# Mutating a minibinder against an anti-sigma factor antagonist

The target was an anti-sigma factor antagonist from Actinomycetota, possibly a single domain of the protein.

Target sequence: MEGPQRRHGDSGDSVGELAEGRAAEIVIDTGIEPTGAPLITVSGELDSSNVASLEAAIASITAERPERLVFDLSGLRFMDSAGISALIGATGKVRDVRLREPSQAVRRVIELTGLTGVLPIGP

Starting binder sequence: SKEEEKKATIKAIRELVKGYLDIVKAYYKAMEETESEKEKEKLRKIFEKIRKKFIKDLKELLEKLRELQ

A model of the two together, with the target as the first chain:
């Protein structure tokens, strides 16, 4: 059983049974943006229990040695050190990595930790 | 081998990032708990040194990883 499903939680409803706690849920989609660069879309909450899915997508795309890789973070509500490490690892494999549309919370984490020069946000 | 060196470099990046982010969390908690501006400034200077070293070490590991690609 994986971690909790708190995000639907308008709380109180169906199921925040603590014995049913589970890992954060994540959805990873891959695609191509109009310029031809690979695009990875990350939605949900990213932590050590599910980061392997993101790492697998990165590994698959970077095996083709693209010059540019874009992450669409518009659906990403939370990430911890495992998620940050995976994104940083991508910058060691692809010369031009961009993070698009991070939430205010995710953007603030990148800014407060001083990582804007390593994880560029923008087009 | 080159593949083993790549794997070790990736692991080093993960460990460095995790350790740094733990320090960042501790820093902001300490800042929140500290009332004296003199002590806050001392904490800021310590953290600035830690951040500078982290960025330097991280960039070196990332450059090494690129060379191993």

Every structure and binding outcome described here was computed, not measured.

## 1. L21M+K25Y

L21M+K25Y was expected to improve binding greatly over the starting design. Both mutations lay in the binder's first helix. L21 had rested against target S81, I84 and T113; methionine kept the first two and traded T113 for D80. K25 had no steady partner, whereas tyrosine grazed target V109. A flexible methionine and an aromatic ring may have fitted this partly nonpolar surface better, though neither was tested alone. This mutant became the current lead.

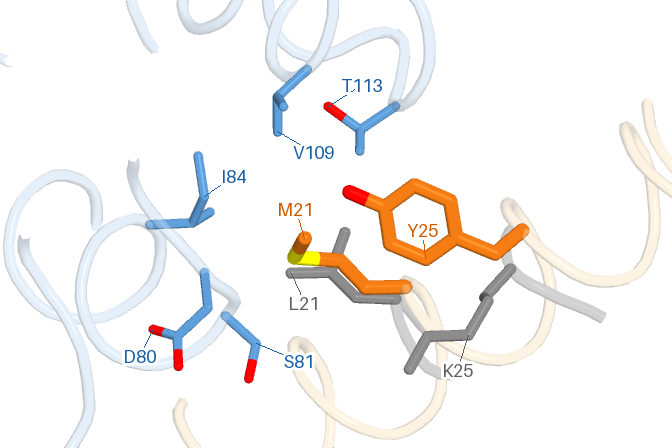
L21M+K25Y near target D80, S81, I84, V109 and T113, with old side chains in gray, new ones in orange and target residues in blue. In every panel, a dashed line is a polar contact in that particular model; only those that persist from model to model count as bonds in the text.

## 2. V17A

With V17A on the binder, predicted binding fell far below that of the current lead. V17, in the first helix, had sat against target I84, and the alanine mutant could not be placed reliably on the target. Losing just two methyl groups probably left a gap in a close hydrophobic fit. Valine stayed.

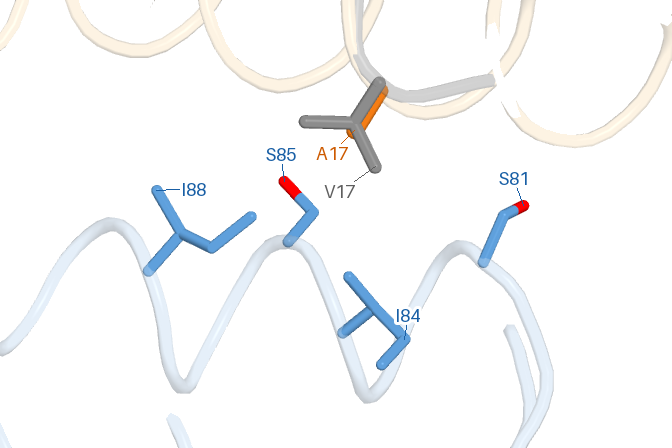
V17A with target S81, I84, S85 and I88.

## 3. Y28L+R66Q+Q69D

Y28L+R66Q+Q69D meant a probable severe impairment of modelled binding. Binder Y28 had lain against target L112. At the other end of the interface, binder R66 had hydrogen-bonded to the backbone of target T91 and covered G92, while the terminal Q69 leaned on target K93. All three side chains became shorter, so lost reach was plausible, but without a dependable model of the complex the blame could not be divided. None was kept.

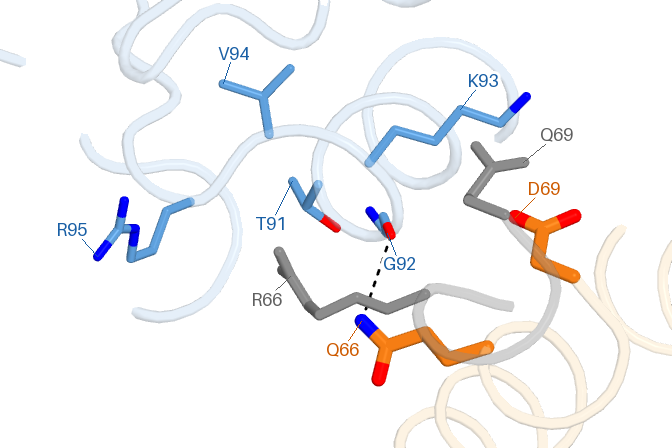
R66Q+Q69D with target T91, G92, K93, V94 and R95.

## 4. K18R+V24L+F54L

The K18R+V24L+F54L mutant was predicted to bind much less tightly than the current lead. Binder K18 had only brushed target S81, but V24 had nestled against L112 and T113, and F54, in the binder's second helix, against L115. The mutant's placement was uncertain. Leucine preserved hydrophobicity at both 24 and 54 while changing size and shape, which may have spoiled the fit. The lead was unchanged.

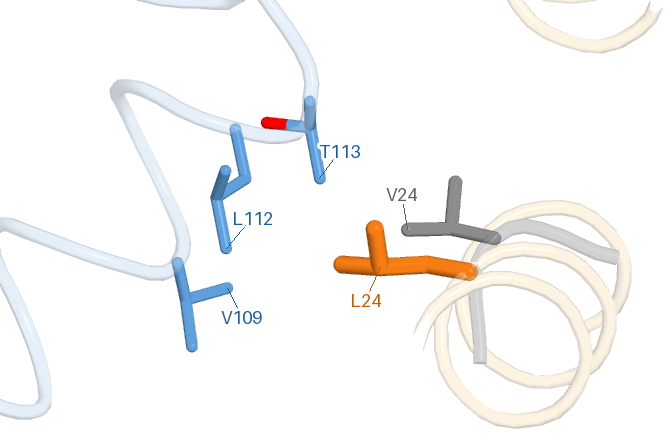
V24L with target V109, L112 and T113.

## 5. F54W+L62S

For F54W+L62S, computed binding went down sharply. These second-helix positions had met two hydrophobic target residues, F54 touching L115 and L62 touching I88. No convincing binding arrangement emerged for the mutant. Tryptophan might have crowded one site, or small, polar serine might have left the other uncovered. Both were dropped.

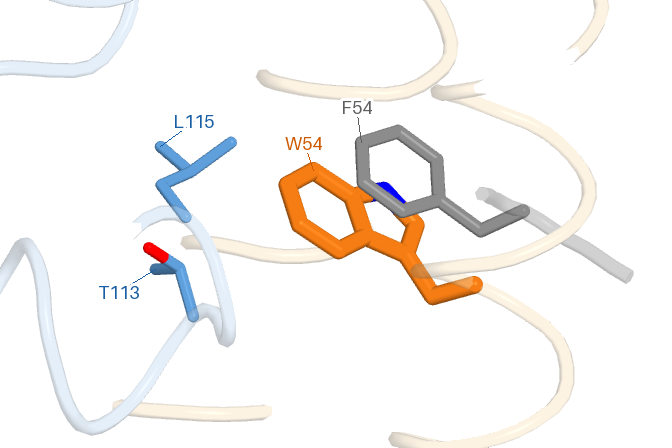
F54W with target T113 and L115.

## 6. V24G+R66W

Against the current lead, V24G+R66W was predicted to be far worse. Glycine removed the side chain that had met target L112 and T113, and it also tends to destabilize helices. Tryptophan replaced the long, flexible arginine that had reached the target's T91 backbone and G92. Either could have accounted for the failure to obtain a reliable complex, and neither was retained.

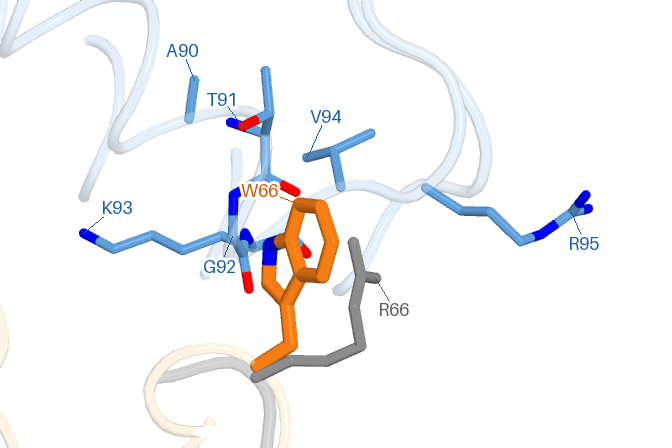
R66W, overlaid on the earlier design's pose, with target A90 through R95.

## 7. V24E+L58Q

V24E+L58Q was expected to weaken binding greatly. Binder V24 had faced target L112 and T113, and L58, in the second helix, had bridged target I88 and V118. The mutant had no trustworthy position on the target. Burying charged or polar groups costs them their hydrogen bonds to water, and these largely nonpolar partners probably offered little in return. The pair was discarded.

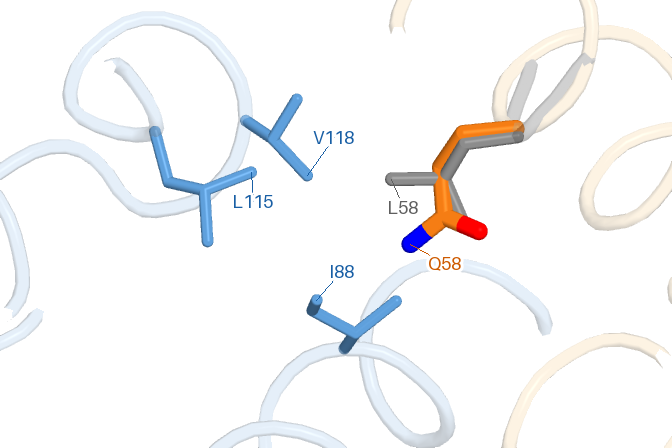
L58Q, overlaid on the earlier design's pose, with target I88, L115 and V118.

## 8. R51K

R51K on the binder raised predicted binding above that of the current lead. Arginine at this second-helix position had just reached target G114; lysine lightly touched both T113 and G114. The positive charge was preserved, and the slimmer tip may have sat more easily beside the target's loop, although such faint contacts explained little. The mutation was carried forward into a new lead.

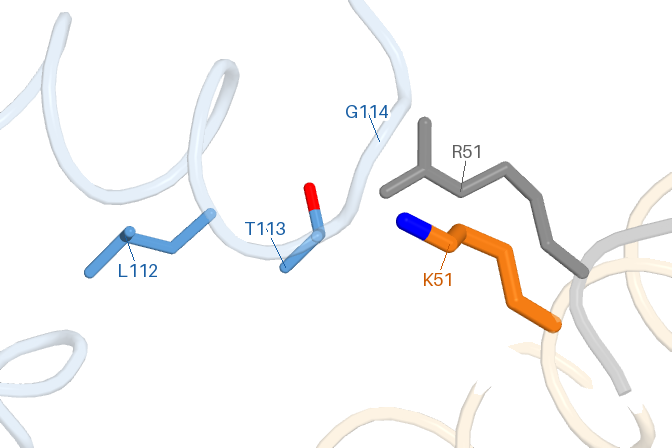
R51K with target L112, T113 and G114.

## 9. K2R

K2R was a probable wash for predicted binding. Neither lysine nor arginine at the start of the binder's first helix made steady contact with the target, and the charge was the same. The lead kept K2.

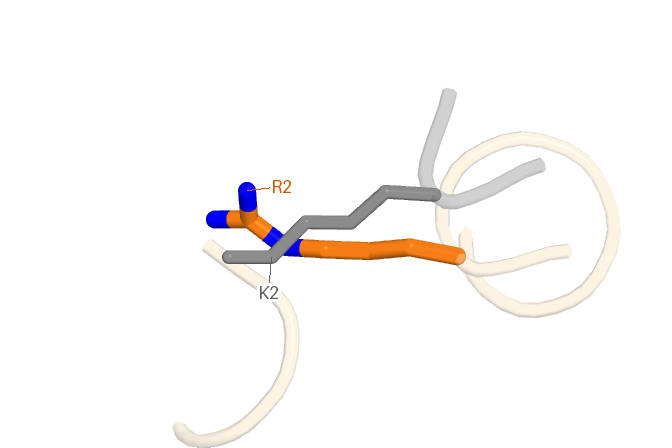
K2R, with no target residue near enough to be drawn.

## 10. K6E

Taken alone, K6E was predicted to bind far less tightly than the current lead. Binder K6, early in the first helix, had no steady partner, while glutamate formed a salt bridge with target K93. That apparently favorable contact did not explain the loss, a reminder that a new salt bridge need not improve the whole complex. This mutant was set aside.

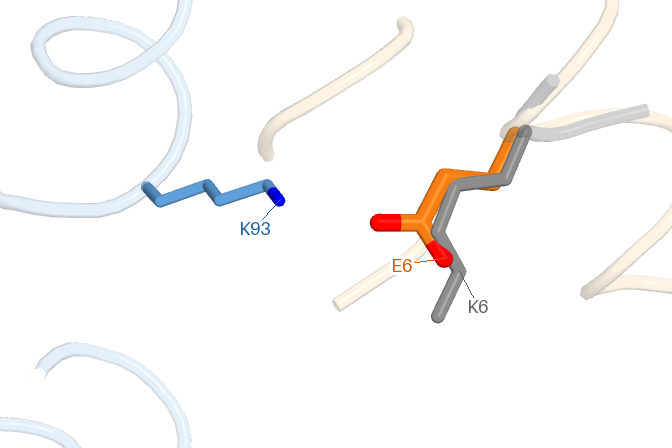
K6E with target K93.

## 11. K18L+D22N+M31I

Modelled binding went down with K18L+D22N+M31I. Along the binder's first helix, K18 had by now settled against target S81, which leucine only skimmed. D22 had formed a salt bridge with target R6, which neutral asparagine lost. Position 31 had no steady contact as either residue. The missing charge pair was a plausible cause, but it was not isolated. None of the three was adopted.

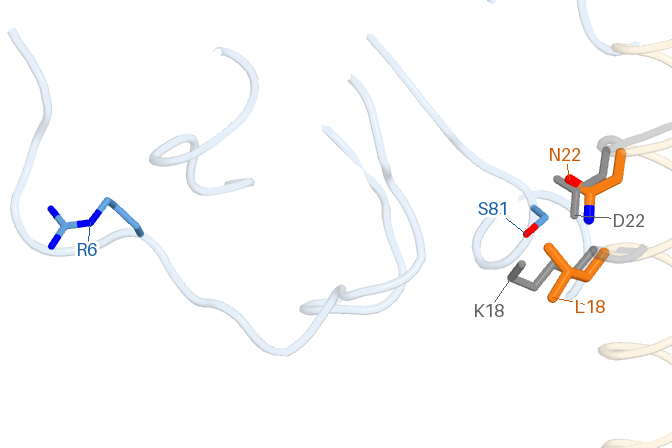
K18L+D22N with target R6 and S81.

## 12. K6E+K11Q+K18G

Compared with the current lead, K6E+K11Q+K18G came out better in predicted binding. Binder E6 again paired with target K93, and position 11 had no steady contact before or after. Glycine at 18 reduced the contact with target S81 to a light touch, while binder M21 gained contact with target T113.

Because K6E alone had fared so poorly on the same lead, the recovery depended on K11Q, K18G or both. Removing lysine's bulk beside S81 might have let the helix settle differently, or the lower positive charge might have mattered. All three mutations entered the lead.

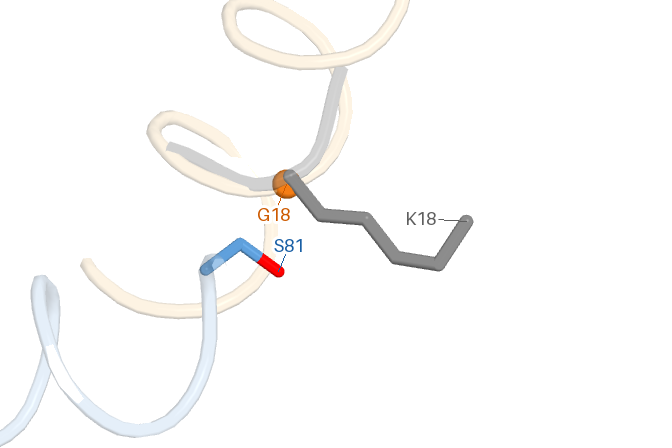
K18G with target S81.

## 13. Y28F+F54Y+I55M

Y28F+F54Y+I55M was expected to weaken binding. Binder Y28 had touched target G3, P4 and L112, and phenylalanine kept only L112. At 54, tyrosine left target L115 to lie against T113 and hydrogen-bond to its backbone. At neighboring 55, a faint touch on target G114 and L115 became a firmer one on G114 alone.

The whole binder also shifted. Its I10 and I13 gained contacts with target S85 and I88, respectively, and R14 made a backbone hydrogen bond with target S81. However, R14 lost its salt bridge to target E55, Y20 lost its hydrogen bond to the T113 backbone, and V24 lost contact with T113. The new hydroxyl at 54 may have competed with Y20, in an exchange that apparently did not pay. The lead stood.

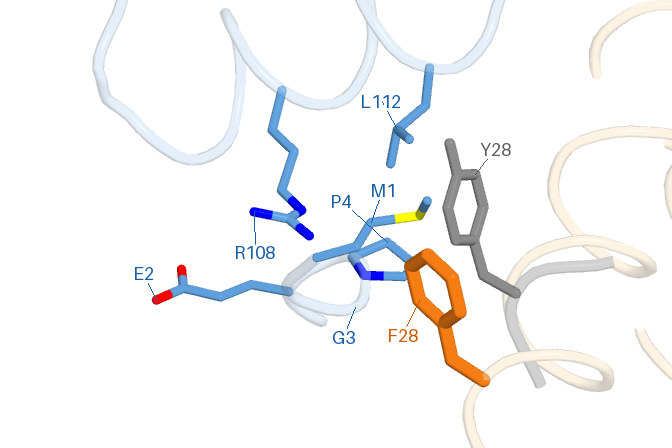
Y28F with target M1, E2, G3, P4, R108 and L112.

## 14. K2R

With K2R on the updated binder, predicted binding stayed level with the current lead. Position 2 again made no steady contact with the target as either residue, and the mutation was not kept.

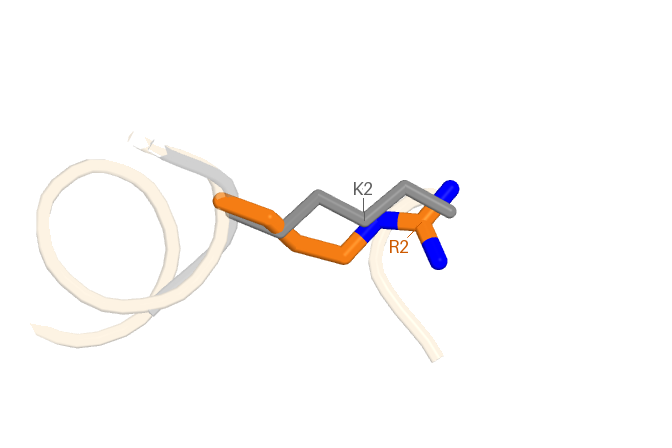
K2R, with no target residue within drawing range.

## 15. L58S

L58S brought a probable large impairment in computed binding. Binder L58 had spanned target I88 and V118, and the serine mutant yielded no reliable complex. This single mutation showed that changing 58 was enough to undermine the prediction. Together with the earlier mutant containing L58Q, it suggested a need for nonpolar bulk here. Leucine stayed.

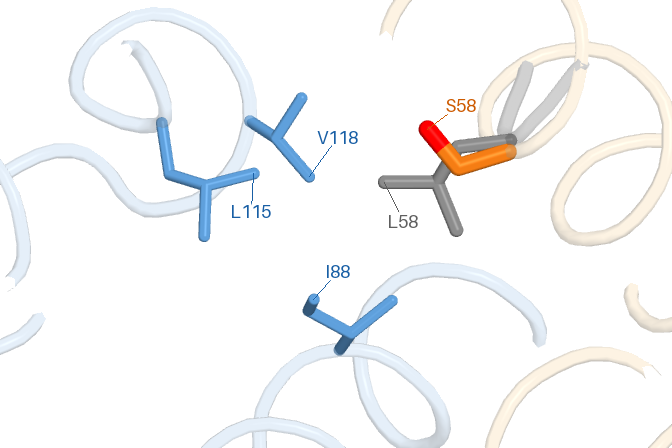
L58S, overlaid on the earlier design's pose, with target I88, L115 and V118.

## 16. V17N+Y20D

The V17N+Y20D mutant was predicted to hold the target much more weakly than the current lead. Asparagine replaced the valine against target I84 with a polar group. Aspartate replaced a tyrosine that had both covered target T113 and hydrogen-bonded to its backbone. The mutant could not be positioned with confidence. The result agreed with V17A, although Y20D might also have sufficed, and both mutations were rejected.

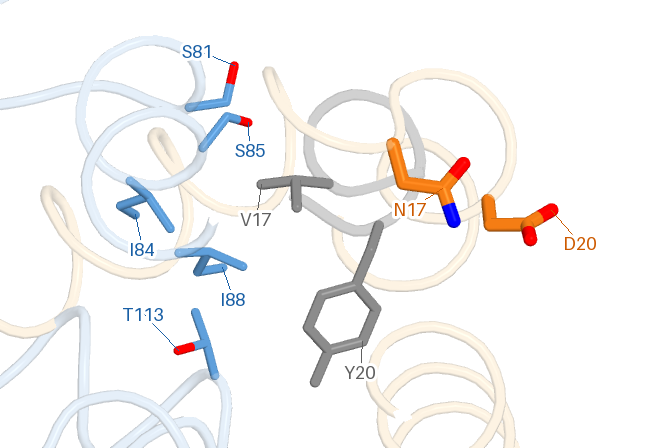
V17N+Y20D, overlaid on the earlier design's pose, with target S81, I84, S85, I88 and T113.

## 17. Q69M

For Q69M, predicted binding went down. The binder's last residue had leaned on target K93 and made a backbone hydrogen bond with target R65. Methionine kept the K93 contact but lost the bond. Since a backbone bond does not directly require glutamine, the new side chain may have repositioned the chain's end. Q69 was retained.

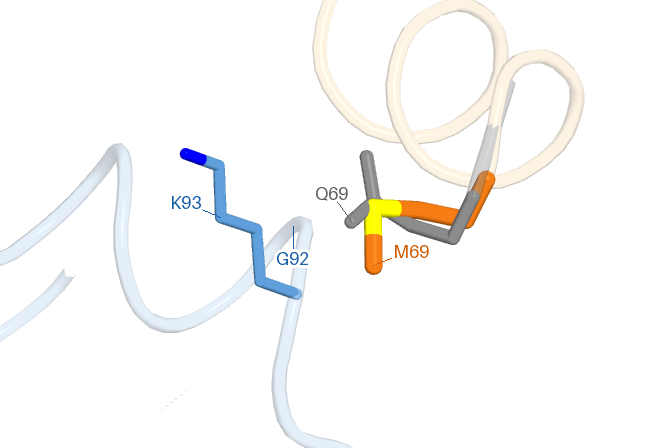
Q69M with target G92 and K93.

## 18. Y20F+L62Y

Relative to the current lead, Y20F+L62Y was far worse in modelled binding. Phenylalanine kept the ring at binder position 20 but lacked the hydroxyl able to bond to the target's T113 backbone. Tyrosine at 62 put a larger ring where leucine had met target I88. With no credible pose for the mutant, a lost hydrogen bond and crowding both remained possible explanations. Neither mutation was carried forward.

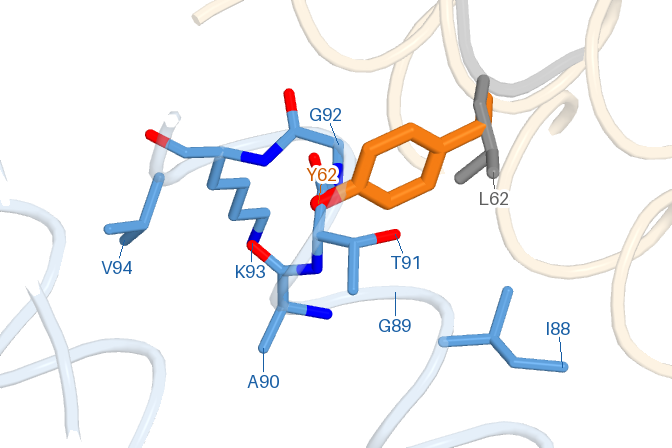
L62Y, overlaid on the earlier design's pose, with target I88 through V94.

## 19. I10L

I10L was expected to improve binding. In the binder's first helix, isoleucine had grazed target K93; leucine lightly touched both G89 and K93, and binder L65 gained contact with K93. Moving the side chain's branch one carbon outward may have eased the fit at this end of the interface, and leucine also favors helices more than isoleucine does. This mutant became the lead.

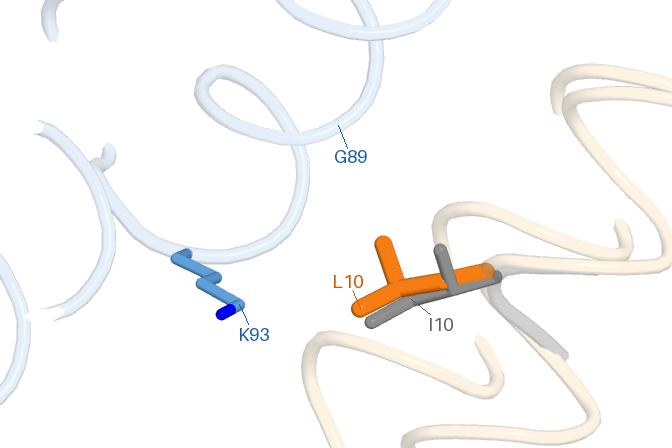
I10L with target G89 and K93.

## The final design and what the target wants

The best design overall carried K6E+I10L+K11Q+K18G+L21M+K25Y+R51K. It had a confidently modelled interface and was predicted to bind far better than the starting design.

Final binder sequence: SKEEEEKATLQAIRELVGGYMDIVYAYYKAMEETESEKEKEKLRKIFEKIKKKFIKDLKELLEKLRELQ

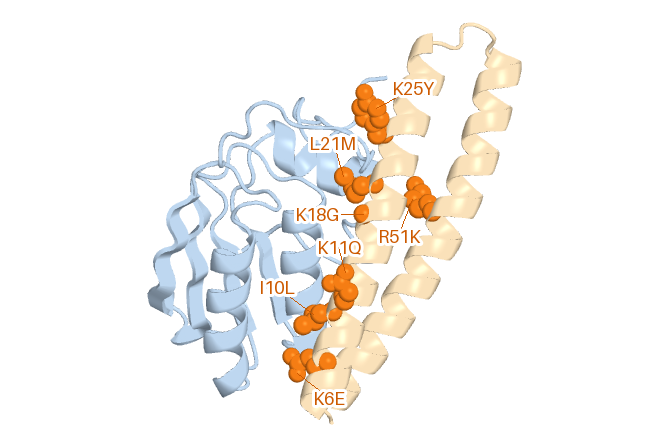
The whole final complex, with the target in pale blue, the binder in pale orange and side chains that differ from the start as orange spheres.

The predictions favored a closely fitted hydrophobic center. Binder V17 against target I84, and L58 against I88 and V118, had the clearest support, since single mutations to smaller residues caused large predicted losses. Around them, the favored designs had flexible M21 against target S81 and T113, compact V24 against T113, aromatic Y28 and F54 against L112 and L115, and the leucines L62 against I88 and L65 against G89, G92 and K93. Evidence for those positions came from combined mutations or modelled contacts alone.

Polar groups were favored where they had specific partners: binder Y20 at the target's T113 backbone, R66 at its T91 backbone, R14 opposite E55, and Q69 beside K93 and R65. At the edges, the predictions preferred leucine at 10 and lysine at 51, and supported E6 only in the company of Q11 and G18.

The predictions argued against shrinking the central side chains or making them polar. More tentatively, they disfavored larger rings at 54, 62 and 66, and losing the hydroxyl at 20. They favored preserving the central fit while making modest changes around its rim.